Researcher: The target is a PRC-barrel domain-containing protein from Actinomycetes: MSSEITGTLHELGDTDQTVADPDDDVRGRVVVDRDDQEVGRVDGLLIDDGRRVRFLRVAEGGLLGFLATHYLVPVEAVVAVDPDCVRIDTQRSGMTDVPGYDPELATLPTYYGTVYGWWGVPPYWGVYPR

The starting binder is a nanobody: QVQLVETGGGLVQAGGSLRLSCAASGNTSNIFYMGWYRQAPGKQRELVAAINTRGRTFYADSVQGRFTISRDNAKNAVYLQMNSLTPEDTAVYFCNAYTQEDSTSPEIYDYWGQGTQVTVSS

Numbering is sequential along each chain, not an antibody scheme. How does the binder sit?

Modeller: Its loops gather around the target's residues 113 to 123, with CDR2 also reaching target Glu76 and Asp89, and CDR3 the target's N-terminus. All structures and binding effects here are computed predictions, not laboratory measurements. Each variant is compared with the working design, the best so far.

Researcher: What does Y33R in CDR1 do?

Modeller: It ranks far worse. Binder Tyr33 rests against target Pro122, whereas arginine leaves no reliable pose. A flexible, charged chain probably replaces a ring poorly against proline.

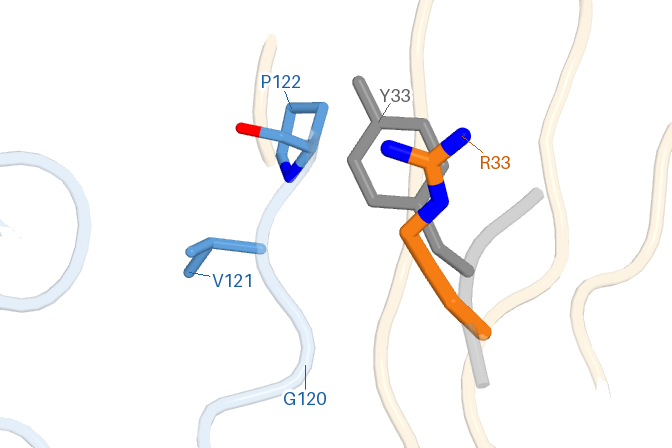
Y33R near target Gly120, Val121 and Pro122, with the old side chain gray, the new orange and target residues blue. Dashes in these pictures mark polar contacts in a single prediction; the text counts only contacts that most of the models share.

Researcher: And its neighbour, F32W?

Modeller: A predicted loss. Binder Phe32 lies against target Gly117 and Gly120, and tryptophan makes the placement uncertain. The larger ring may fit poorly in these surroundings.

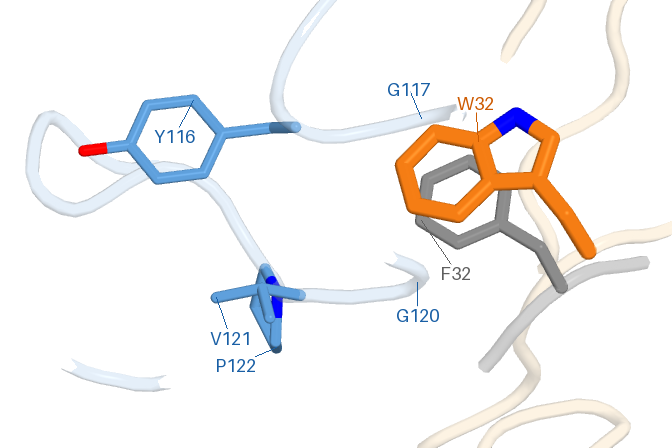
F32W near target Tyr116, Gly117 and Gly120.

Researcher: What about Y33E/R56K/F58L/S105G?

Modeller: It comes out far behind in the prediction, without a dependable pose. It replaces both the ring on target Pro122 and binder Arg56, which forms a salt bridge with target Asp89, so no single mutation takes the blame.

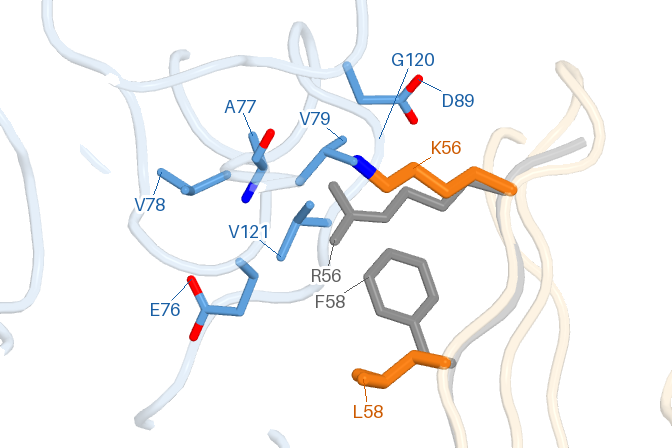
R56K and F58L overlaid on the earlier pose, near target Glu76, Asp89 and Val121.

Researcher: I108S, in CDR3?

Modeller: The calculation strongly disfavors it. Binder Ile108 nestles against target Ser3 and Gly113; with serine, the docking is unresolved. Losing hydrophobic bulk with nothing to compensate may be why.

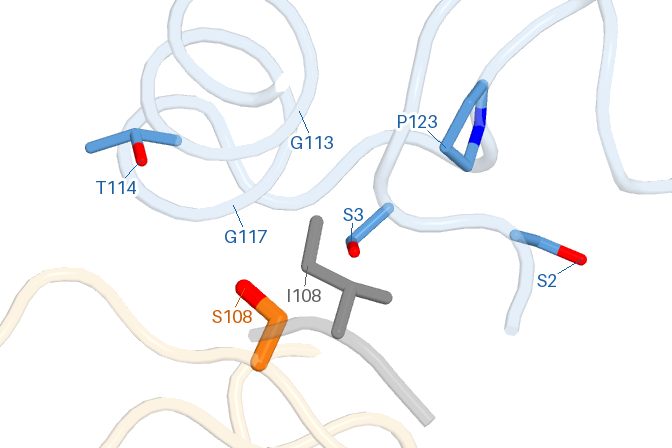
I108S near target Ser3, Gly113 and Thr114.

Researcher: How does R54S/R56S/S105D/P106S fare?

Modeller: A large predicted loss, with no settled placement. Binder Arg54 hydrogen-bonds to the backbone of target Trp118 and Trp119, and binder Arg56 to that of target Glu76 and Val78. Serines may lack the reach, though the CDR3 mutations could also matter.

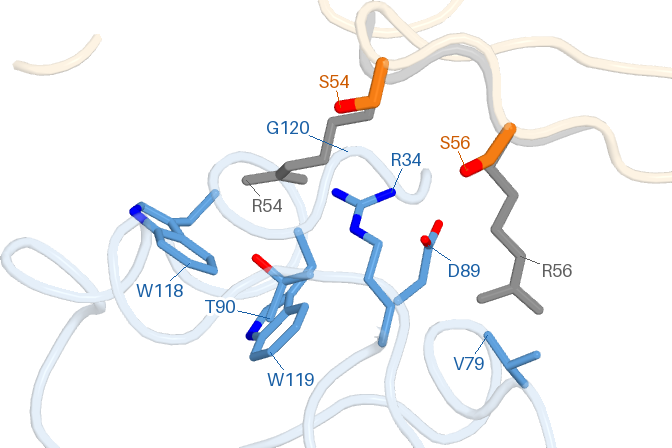
R54S and R56S overlaid on the earlier pose, near target Asp89, Trp118 and Trp119.

Researcher: N52D, in CDR2?

Modeller: It is expected to reduce affinity greatly. Binder Asn52 touches target Gly120 and hydrogen-bonds to its backbone. Aspartate, which yields no trustworthy pose, has a similar shape but adds charge and lacks the amide donor that bond probably needs.

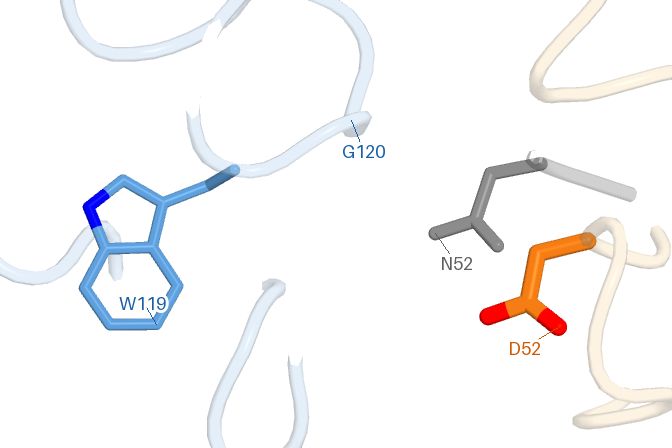
N52D beside target Trp119 and Gly120.

Researcher: What about R54G?

Modeller: It ranks about the same and is not kept. The bonds to target Trp118 and Trp119 go, and glycine only grazes target Gln91. The salt bridge to target Asp89 and packing against target Ser3 also disappear. The contacts don't explain why this costs so little.

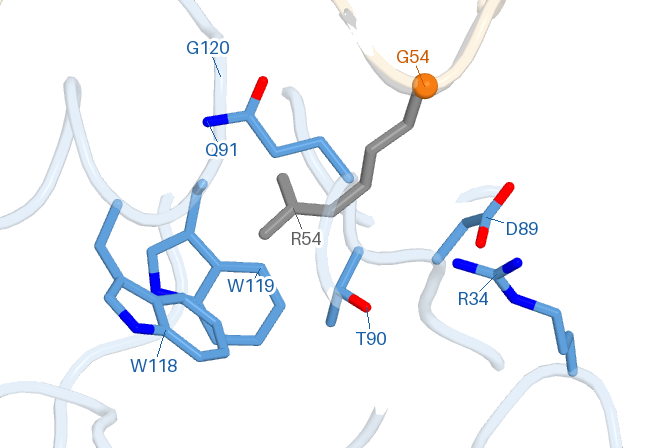
R54G near target Gln91, Trp118 and Trp119.

Researcher: And Y33P/R56V/Q100Y/P106A?

Modeller: It ranks far worse, and its position is uncertain. The ring against target Pro122 and the charge facing target Asp89 are both removed, and proline may distort CDR1, but these effects cannot be separated.

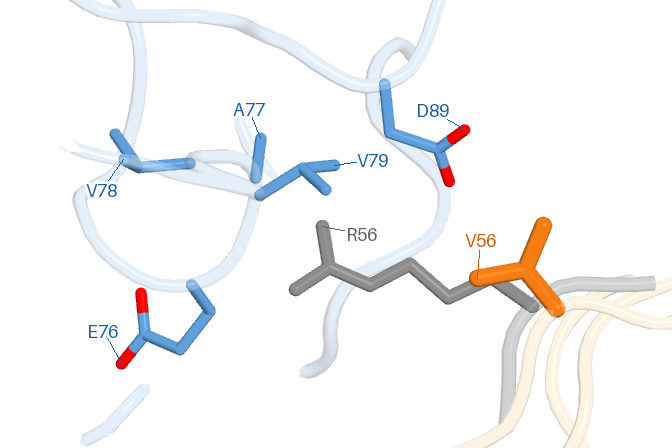
R56V overlaid on the earlier pose, near target Glu76, Val78 and Asp89.

Researcher: D110N, in CDR3?

Modeller: It ranks better and becomes the working design. Binder Asp110 hydrogen-bonds to target Ser2, whereas asparagine lies against target Val127. Binder Tyr33 adds contacts with target Val121 and Pro123, and binder Leu47 meets target Pro122. A neutral amide may settle more easily beside this nonpolar stretch.

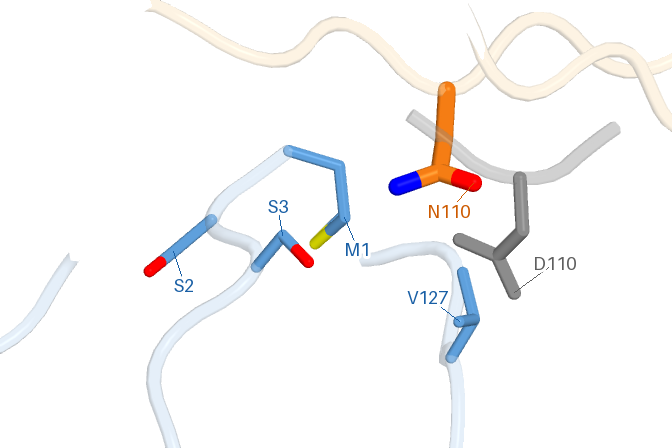
D110N near target Met1, Ser2 and Val127.

Researcher: What does Y33D/R54F/Y98H/I108L do?

Modeller: It brings a large predicted loss and no reliable docking. Binder Tyr98 hydrogen-bonds to target Ser3 and the Gly113 backbone, and joins binder Tyr33 against target Pro123. Replacing both tyrosines plausibly undermines the central packing, though neither is isolated here.

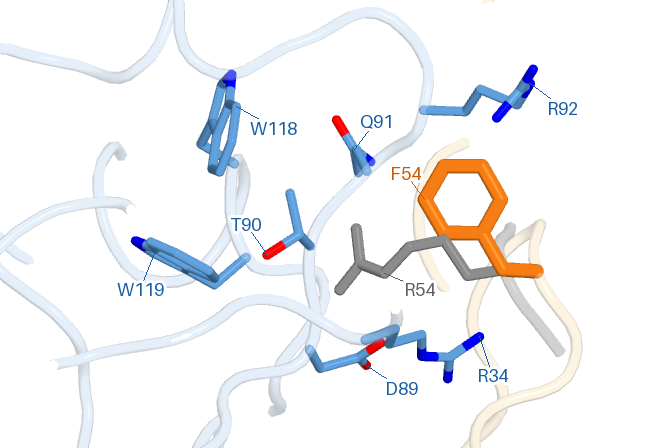
R54F overlaid on the earlier pose, near target Arg34, Asp89 and Trp119.

Researcher: Y33W/N52R/T53V/R54Y?

Modeller: The calculation strongly disfavors it and cannot place it securely. Binder Tyr33 and Asn52 fit against target Gly120 through Pro123, so larger residues might crowd that loop. The individual contributions are unknown.

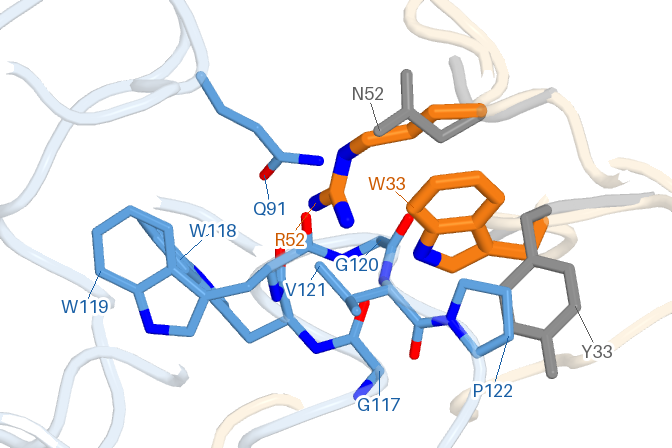
Y33W and N52R overlaid on the earlier pose, near target Gly120, Val121 and Pro122.

Researcher: How about I108A?

Modeller: It comes out far behind in the prediction. Binder Ile108 now touches target Ser3, Gly113 and Thr114, and alanine gives no convincing pose. Shortening this side chain alone may leave a gap.

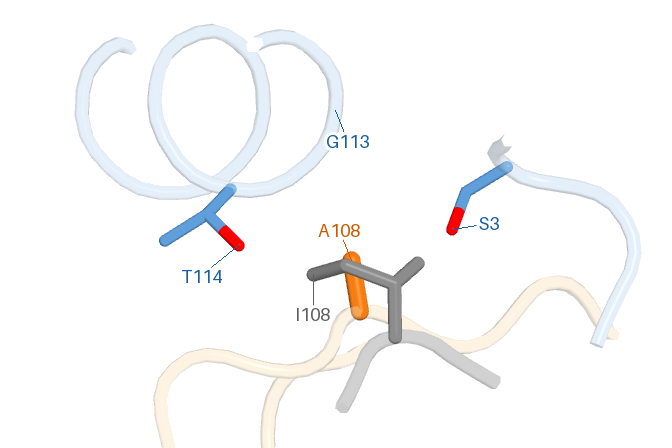
I108A near target Ser3, Gly113 and Thr114.

Researcher: And R54E?

Modeller: It is expected to reduce affinity sharply. Binder Arg54 bonds to the target's Trp119 backbone but sits near the like charge of target Arg34. Reversing the charge might seem helpful, yet the pose becomes uncertain, perhaps because target Asp89 repels glutamate.

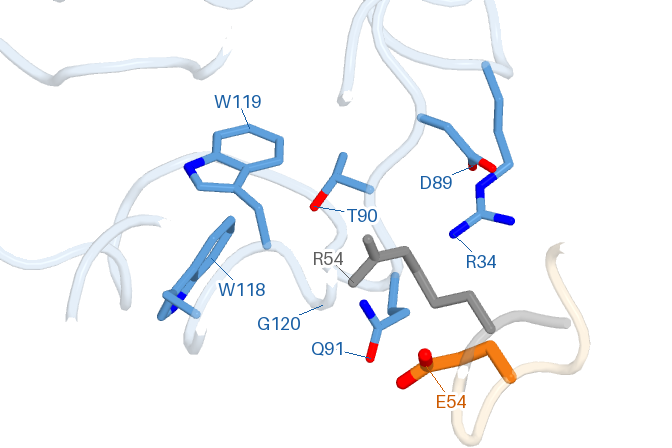
R54E near target Arg34, Asp89 and Trp119.

Researcher: What about F32Y/R56K/F58W/Y98R?

Modeller: It ranks far worse, with no clear placement. Binder Phe32 contacts target Gly117 and Trp118, binder Phe58 covers target Val121 and Pro122, and binder Tyr98 meets target Pro123. Putting arginine among these rings may be costly, but any of the mutations could contribute.

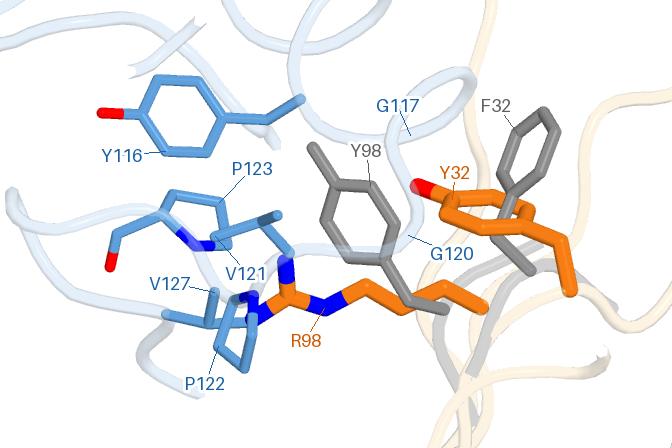
Y98R and F32Y overlaid on the earlier pose, near target Gly117, Pro122 and Pro123.

Researcher: Y33F/S103P/E107D/N110D?

Modeller: It comes out level in the prediction, so the working design stays. Binder Phe33 keeps the tyrosine's contacts and adds target Gly120, suggesting the hydroxyl is dispensable. Binder Asp110 and Ile108 pair backbones with target Met1 and Ser3, while contacts with target Gly113, Val127 and Pro129 are lost. Binder positions 103 and 107 make no lasting contact.

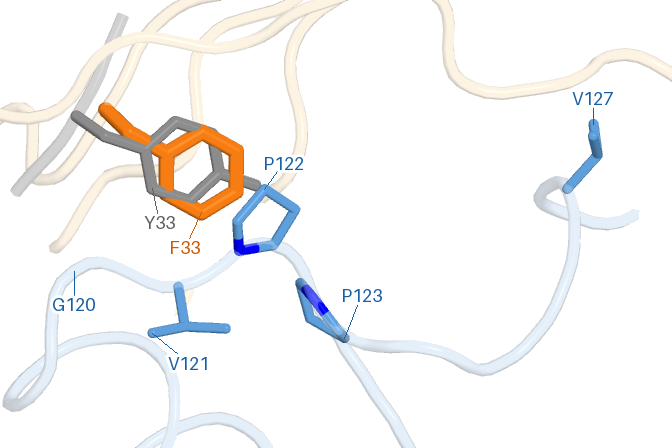
Y33F near target Gly120, Val121, Pro122 and Pro123.

Researcher: And F32W/Y33F/R56K/I108A?

Modeller: A predicted gain, making this the working design. Binder Trp32 keeps target Gly117 and exchanges Trp118 for Thr114, while binder Phe33 spans target Gly120 through Pro123. Binder Lys56 retains the bond to the target's Glu76 backbone but loses the salt bridge. Binder Ala108 trades side-chain packing for a backbone hydrogen bond with target Ser3, and binder Glu107 engages target Ser2 and Thr110.

F32W and I108A each rank worse alone, so their effects appear to depend on context, perhaps through a shift in CDR3. No one mutation earns the credit.

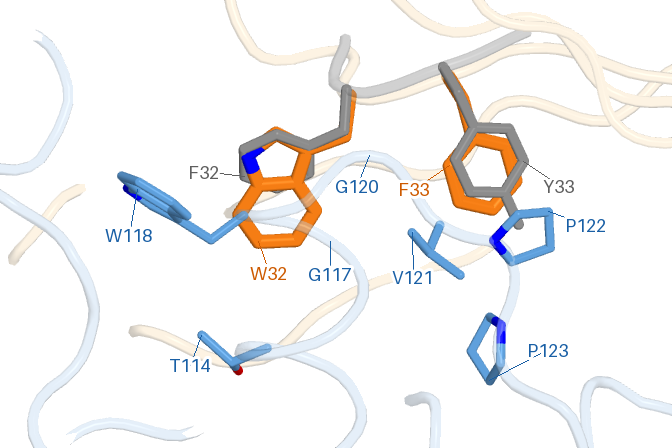
Y33F and F32W near target Thr114, Gly117 and Pro122.

Researcher: What does R54Y do?

Modeller: It ranks worse and is dropped. Tyrosine keeps the bond to the target's Trp119 backbone, but binder Tyr98 loses its bond to target Ser3, and binder Glu107 leaves target Ser2 and Thr110. New contacts with target Gly126, Val127 and Thr114 apparently don't compensate.

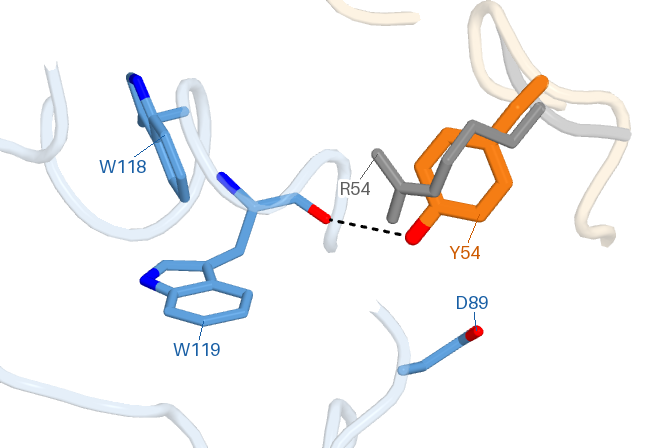
R54Y near target Asp89, Trp118 and Trp119.

Researcher: Which design is best overall?

Modeller: The one carrying F32W/Y33F/R56K/I108A/D110N, which ranks far better than the start and has a confidently predicted interface: QVQLVETGGGLVQAGGSLRLSCAASGNTSNIWFMGWYRQAPGKQRELVAAINTRGKTFYADSVQGRFTISRDNAKNAVYLQMNSLTPEDTAVYFCNAYTQEDSTSPEAYNYWGQGTQVTVSS

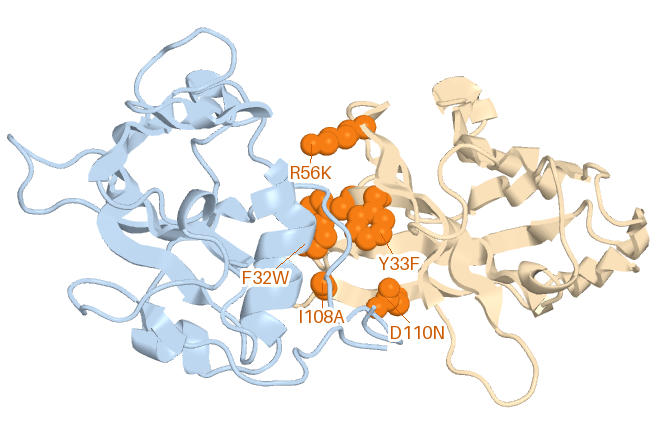
The final complex, with the target pale blue, the binder pale orange and side chains differing from the start as orange spheres.

Researcher: What does this target want from a binder?

Modeller: The predictions favor aromatic rings at binder positions 32, 33, 58 and 98, covering the target's glycines and prolines from Gly113 to Pro123. They also favor hydrogen-bond donors facing its backbone: binder Asn52 to target Gly120, binder Arg54 to target Trp119, and lysine or arginine at binder 56 to target Glu76. The salt bridge appears optional, and glycine is tolerated at binder 54 in the starting design.

In CDR3, they favor backbone pairing with the target's N-terminus through binder Ala108 and Asn110, though alanine suits only with its accompanying mutations. They disfavor charge at binder 33, acidic residues at 52 or 54, and enlarging 32 or shrinking 108 in isolation.